# Fitting a nanobody to a charged strand-and-loop surface

The nanobody covers a patch of strands and loops where several arginines and a lysine lie among acidic, aromatic and methionine side chains. This surface belongs to the various environmental stresses-induced protein from Enterobacterales, and the sequence shown may be one domain of it.

Target sequence: MNQWQILRYGDYREMRWKNGAGTTREIVRYPEDGNDFQWRLSMATVSQSGAFSTYSGYHRLLSVLSGGGMRLHIDDAPPVSLRQFESVAFSGDSQVDSQLIDGPLLDFNLIYRSEEYEAQLSWRAGAAEPQTLDCYADVLLIFSAGDRLDIDLSDSPSLSLGRYDCALLQNGASFSSFSLYAEGYWAIVELRSRNKVA

Starting nanobody: QVQLVETGGGLVQPGGSLRLSCTASGFTFSSYGMNWVRQAPGKGLEWLSSISDDGRLITYADSVKGRFTISRDNAKNTLYLQMNSLQPDDTAVYFCARAEWPGSKDELDYWGQGTQVTVSS

Backbone model:
């Protein structure tokens, strides 16, 4: 019934930032063809410290994927330092300035309509043995930061991800169960529609 | 199949004027913000100006304010840059580029091939 979609790093749409300080690779957006998205997952190269763009009406989950990390000043809150595979959540309406800690970095960013969804993002280290995962989400994204990630589906062919590939599960049942093996770090992103009542 | 094609570049004397055009195809032009960006020899990209999809919101870099005017004609799928009071430092390849709308006003996803502008006596 539900089908996983595999998104390959080599196919991501690249966009240059107008100030020349970085580029964005869009992993996926929903809806794919709309002028306005409900959520978007992306990677970005960031070569200079600077202010973040605002995304009015959205919320953001930001991680460092590689590089030396960044320090964020979000509105009037105390500064937050992010190292590799650490994440922070903030409003798309916030004023955010970043300072690169040790040169250029690669980040990982979910932007979503906060009125439409709750979202969670977790980074996990790979393990020697496959893990069974039980997930309750309307949208699942599994992202491999290592060279290999396999998802074993009991009633479908298994899926294989390379570095920076992503698997997307959308539509249908809120519950998913599968076996996952990863050689390196990987992320799980879960989106749940608001106002769903059991 | 998104295409952006710049025309109108050339050689001009200091103090002169040029009008650049960018013809768009392969997308709904009137749904996207548009930008002009230039690259001088041996330099990085310099953003010059942005115009919203309906033409109501326009911004300029300080380096060109008062000299350059961005405009668009959505019926003709064409973006324009009127450049006045040109100086040798304006010598560059000029690109038009589409803003990734509405996701980010700062991300430019499609670029033209560029047109050369040379300001020399």

All structures and binding effects here are computational predictions, with no laboratory measurements behind them. Numbering runs sequentially along each chain rather than by an antibody scheme. Each design is compared with the parent sequence, meaning the best so far.

## L108->Y/D109->H

What happens when two neighbouring CDR3 positions both receive rings?

The design ranks worse. In the parent sequence, L108 makes a backbone hydrogen bond with target R16 and rests against target K18, while D109 forms a salt bridge with target R13 and touches target M15. The variant cannot be placed reliably on the target, so its contacts offer no explanation.

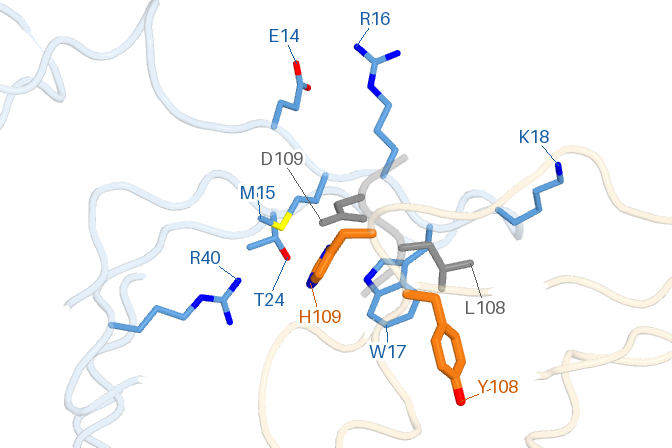
L108->Y/D109->H near target M15, R16 and K18, with old side chains in gray, new ones in orange and target residues in blue. Dashes in these pictures mark polar contacts in a single prediction; a bond that most other predictions lack is treated as absent in the text.

## E100->Y/W101->S

How does CDR3 fare with tyrosine for glutamate and serine for tryptophan?

It ranks far better, and this design becomes the parent sequence. E100 forms salt bridges with target R13 and R29, but sits near the like charge of target E26. Y100 hydrogen-bonds to target E26 and R29 and lies against target M15, E26, F37 and R40. Binder Y110 also gains a hydrogen bond to target R13.

A neutral ring with a hydroxyl plausibly suits this mix of charges and nonpolar surface. Position 101 only grazes target N35 either way, although its contribution cannot be separated.

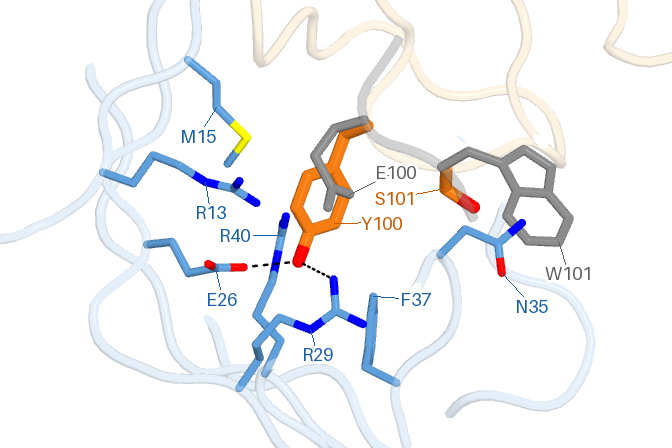
E100->Y/W101->S among target M15, E26, R29, N35, F37 and R40.

## S50->E/L108->D

What follows from placing two acids near target K18?

The result is far inferior by the score. E50 in CDR2 gains a salt bridge with target K18. D108 keeps the backbone bond to target R16 but loses leucine's packing against that lysine, and binder E107 loses contact with target M15. The added charge pair apparently does not make up for the lost nonpolar contact.

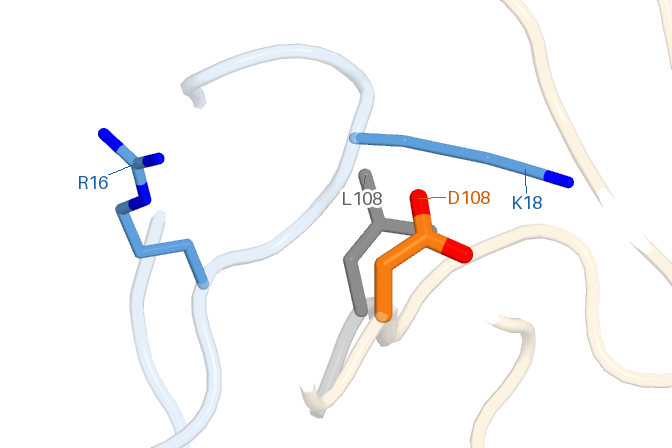
L108->D beside target R16 and K18.

## S50->R/E107->M

How do an arginine in CDR2 and a methionine in CDR3 compare with the parent sequence?

They rank far worse, and no dependable bound arrangement emerges. E107 normally forms a salt bridge with target R40, hydrogen-bonds to target T24 and touches target M15. Methionine cannot supply that charge, and R50 may be repelled by target K18, but both explanations are inferences.

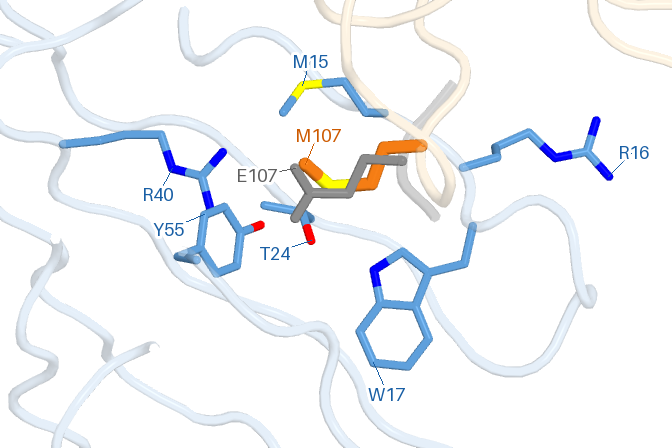
E107->M near target M15, T24 and R40.

## D54->G/P102->S

What is the effect of glycine at binder position 54 and serine at 102?

The ranking is essentially unchanged, and the parent sequence is kept. Binder position 54, in CDR2, makes no lasting contact in either form. In CDR3, S102 exchanges proline's packing against target N35 for a backbone hydrogen bond with it, plus a hydrogen bond to target D36. The exchange seems roughly even.

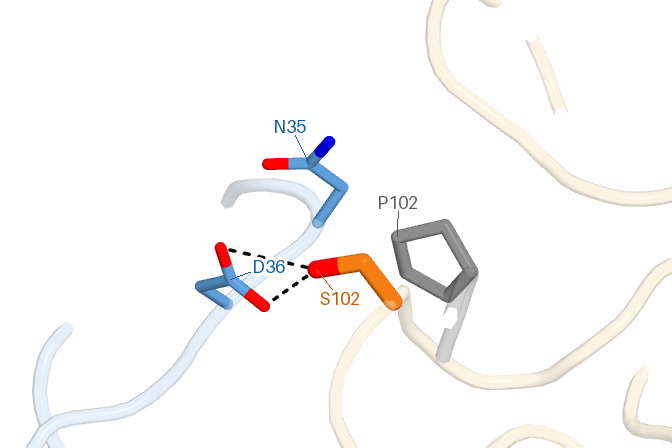
P102->S beside target N35 and D36.

## K105->M/L108->Q

Where does a design land when one CDR3 position loses charge and another gains polarity?

It is inferior by the score. K105 has no stable contact, and M105 merely brushes target K18. Q108 retains both the backbone bond to target R16 and the packing against target K18. Binder E107 loses contact with target M15, but the contacts at the replaced positions do not explain the decline.

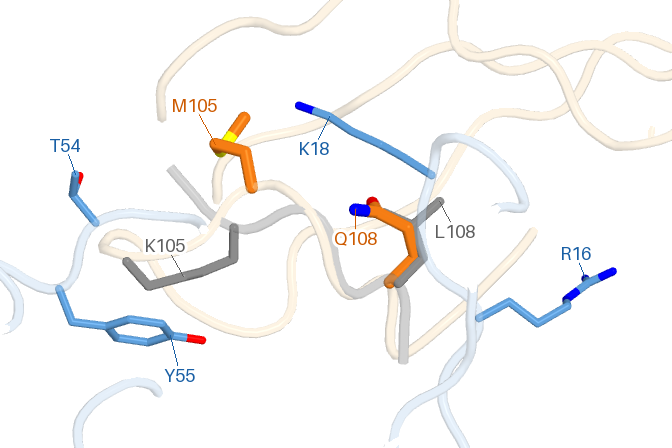
K105->M/L108->Q near target R16, K18, T54 and Y55.

## Y100->P/S104->N

What do proline at 100 and asparagine at 104 do to CDR3?

This design ranks far worse. P100 still touches target M15 and bonds to target R29 through its backbone, but tyrosine's contacts with target E26, F37 and R40 disappear. Position 104 makes only glancing contact before and after, so the missing aromatic ring is the likelier cause.

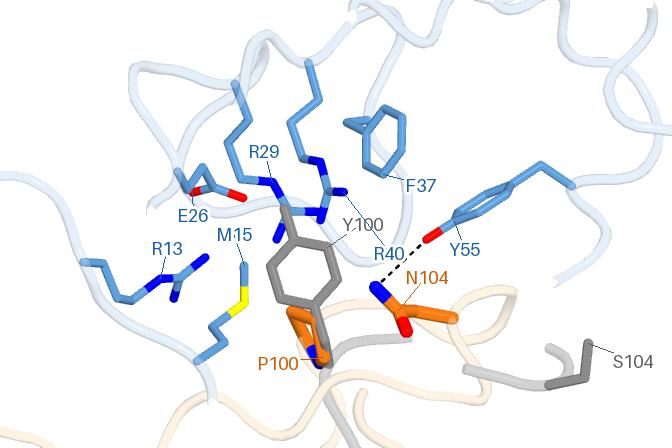
Y100->P/S104->N among target M15, E26, R29, F37, R40 and Y55.

## G103->I/S104->N

And if the same asparagine comes with isoleucine at 103?

The pair is superior by the score, and both replacements join the parent sequence. Where G103 has no steady contact, I103 nestles against target Y55 and Y58. N104 lies against target Y55 and hydrogen-bonds to it, whereas serine only skims target S53. Binder Y32 gains a hydrogen bond to the backbone of target G34, and binder S50 gains one to target K18.

A branched hydrocarbon is a natural partner for tyrosine rings, and it may also help position N104. Neither replacement is tested alone.

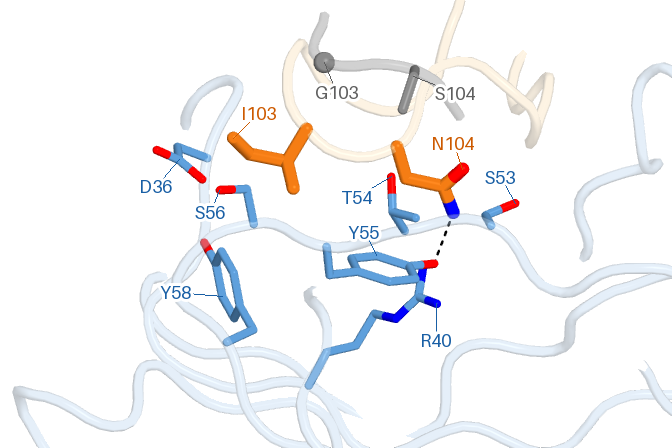
G103->I/S104->N near target S53, Y55 and Y58.

## Y100->E/I103->G

With S101 and N104 in place, how do glutamate at 100 and glycine at 103 perform?

They are far inferior by the score. E100 makes a salt bridge with target R29 and touches target M15, but it faces the negative charge of target E26 and lacks the ring's wider packing. G103 gives up target Y55 and Y58, and the hydrogen bonds from binder Y32 and S50 vanish. S101 and N104 appear unable to sustain the gains by themselves.

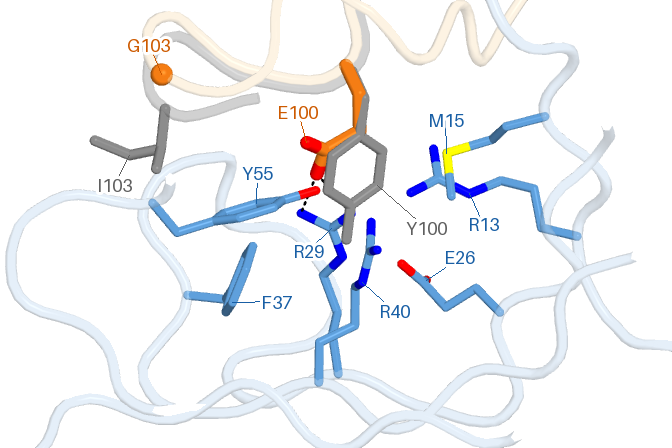
Y100->E/I103->G near target M15, E26, R29 and Y55.

## L108->W/D109->Y

What comes of large aromatic side chains at these two CDR3 positions?

The design ranks far worse and yields no trustworthy model of the complex. Tyrosine cannot reproduce the salt bridge between D109 and target R13. The added bulk might also disturb the backbone pairing of position 108 with target R16, though this remains conjecture.

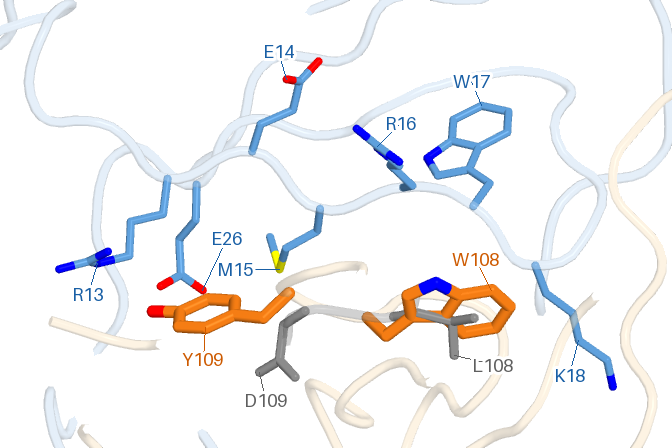
L108->W/D109->Y beside target R13, M15, R16 and K18.

## Y100->R/L108->I

How does a positive charge at 100 fare alongside an isomer of leucine at 108?

By the score, the combination is far inferior. R100 forms a salt bridge with target E26, but approaches the like charges of target R13 and R29 and loses the packing against target F37 and R40. I108 keeps leucine's contacts, while framework W111 leaves target R16. Either charge at position 100 has a like-charged target residue nearby, which may be why neutral tyrosine is favored.

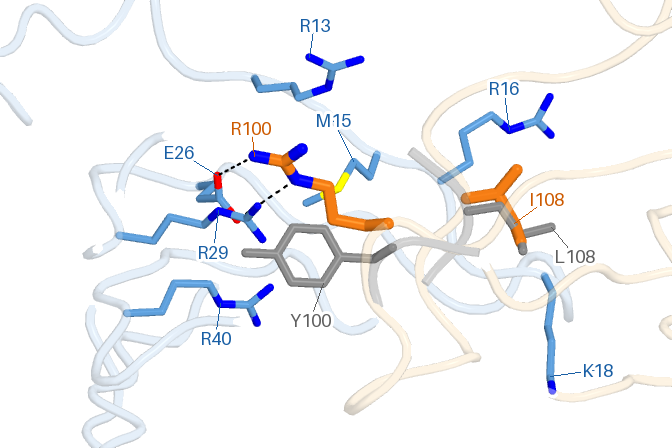
Y100->R/L108->I among target R13, R16, K18, E26 and R29.

## P102->T/L108->N

What happens when two nonpolar CDR3 residues become small polar ones?

The design ranks worse. T102 stays against target N35 and adds a backbone hydrogen bond with it. N108 preserves the backbone bond to target R16 but no longer leans on target K18. Elsewhere, binder D106 gains a salt bridge with that lysine, while hydrogen bonds to target R13, K18 and Y55 are lost. Reduced packing at 108 is thus one of several possible causes.

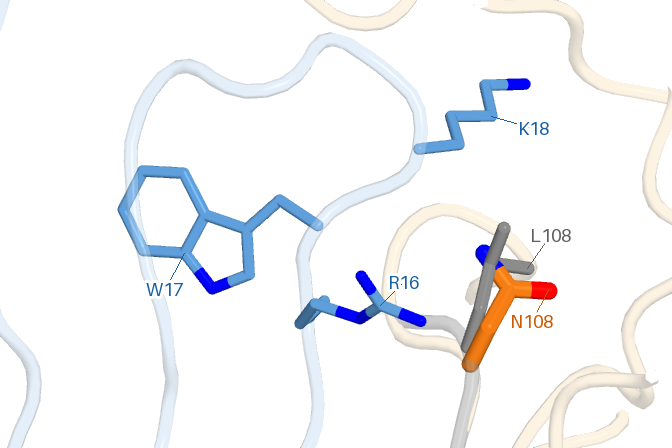
L108->N beside target R16, W17 and K18.

## Y100->E/E107->D

How does an acid at 100 combine with a shorter acid at 107?

It ranks far worse than the parent sequence. D107 keeps the salt bridge with target R40 and the hydrogen bond to target T24, adding one to target W17 but losing packing against T24. E100 pairs with target R13 and R29, yet lacks tyrosine's contacts with target E26, F37 and R40. CDR1 also loses its hydrogen bonds to target G34 and N35. Salt bridges again seem a poor substitute for the ring, though D107 may share responsibility.

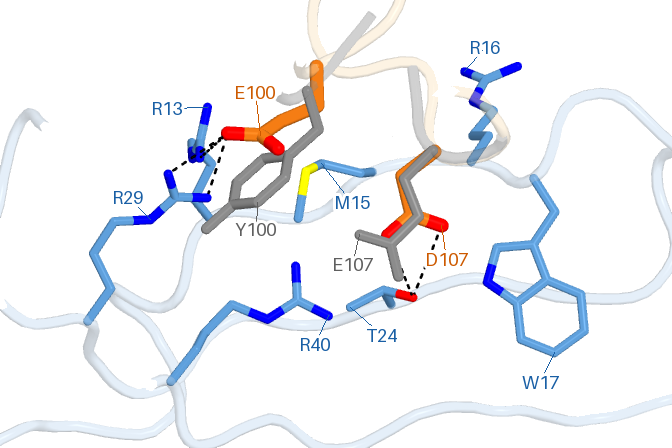
Y100->E/E107->D near target R13, W17, T24, R29 and R40.

## S101->L/L108->N

What if CDR3 gains a leucine at 101 and gives one up at 108?

This variant is inferior by the score. L101 settles against target N35 and F37, where serine makes little contact. N108 again lacks packing against target K18, and binder S31 and Y32 lose their contacts with target G34 and N35. The new packing apparently fails to offset these losses.

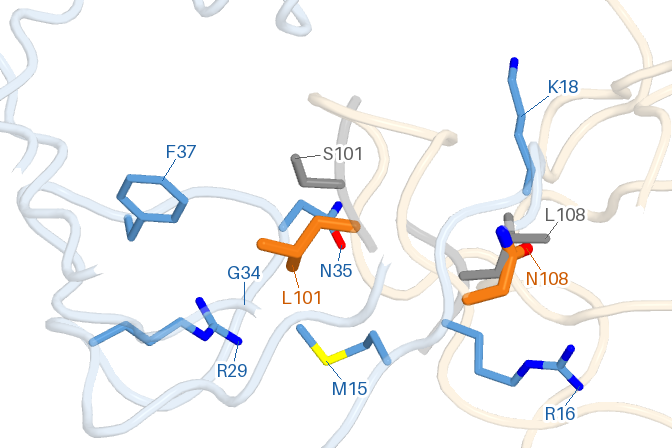
S101->L/L108->N near target R16, K18, N35 and F37.

## Y32->D/D106->S

What results from adding an aspartate to CDR1 and removing one from CDR3?

The design ranks far worse. Binder Y32 hydrogen-bonds to the backbone of target G34 and rests on target N35, whereas D32 scarcely reaches that loop. S106 retains the backbone bond with target K18 and the hydrogen bond to target S53, although binder S50 loses its bond to the lysine. The contacts point toward position 32, but removing a negative charge near target K18 could matter too.

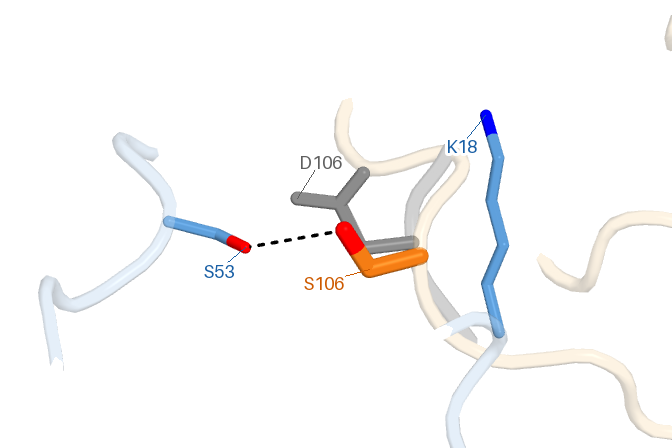
D106->S beside target K18 and S53.

## The best-ranked design and what the target favors

The best design carries E100->Y/W101->S/G103->I/S104->N. It ranks far better than the start, and its interface is predicted with moderate confidence.

Final sequence: QVQLVETGGGLVQPGGSLRLSCTASGFTFSSYGMNWVRQAPGKGLEWLSSISDDGRLITYADSVKGRFTISRDNAKNTLYLQMNSLQPDDTAVYFCARAYSPINKDELDYWGQGTQVTVSS

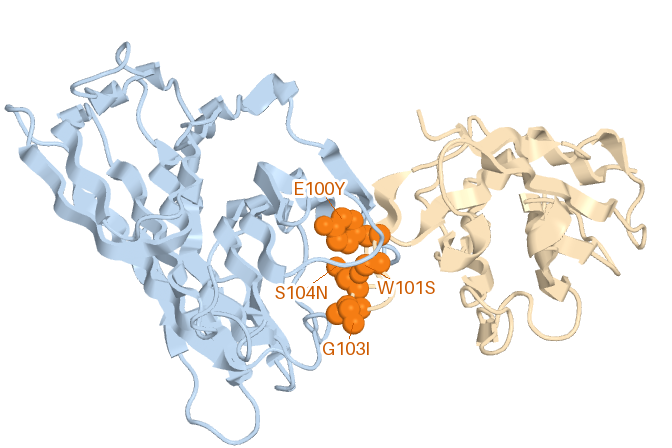
The whole final complex, with the target in pale blue, the binder in pale orange and the side chains of E100->Y/W101->S/G103->I/S104->N as orange spheres.

CDR3 carries most of the modelled interface. Because replacements come in pairs, preferences at single positions are inferences. The predictions favor tyrosine at 100, packing against target M15 and F37 while hydrogen-bonding to target E26 and R29. They also favor hydrophobic I103 with polar N104 at target Y55, acids at 107 and 109 facing target R40 and R13, and leucine at 108 against target K18. Backbone bonds from binder 106 and 108 hold the loop along the target, with support from Y32 in CDR1.

The predictions disfavor designs with a charge or proline at 100, polar replacements at 108, rings at both 108 and 109, or methionine at 107. Above all, they disfavor giving up close packing in exchange for another salt bridge.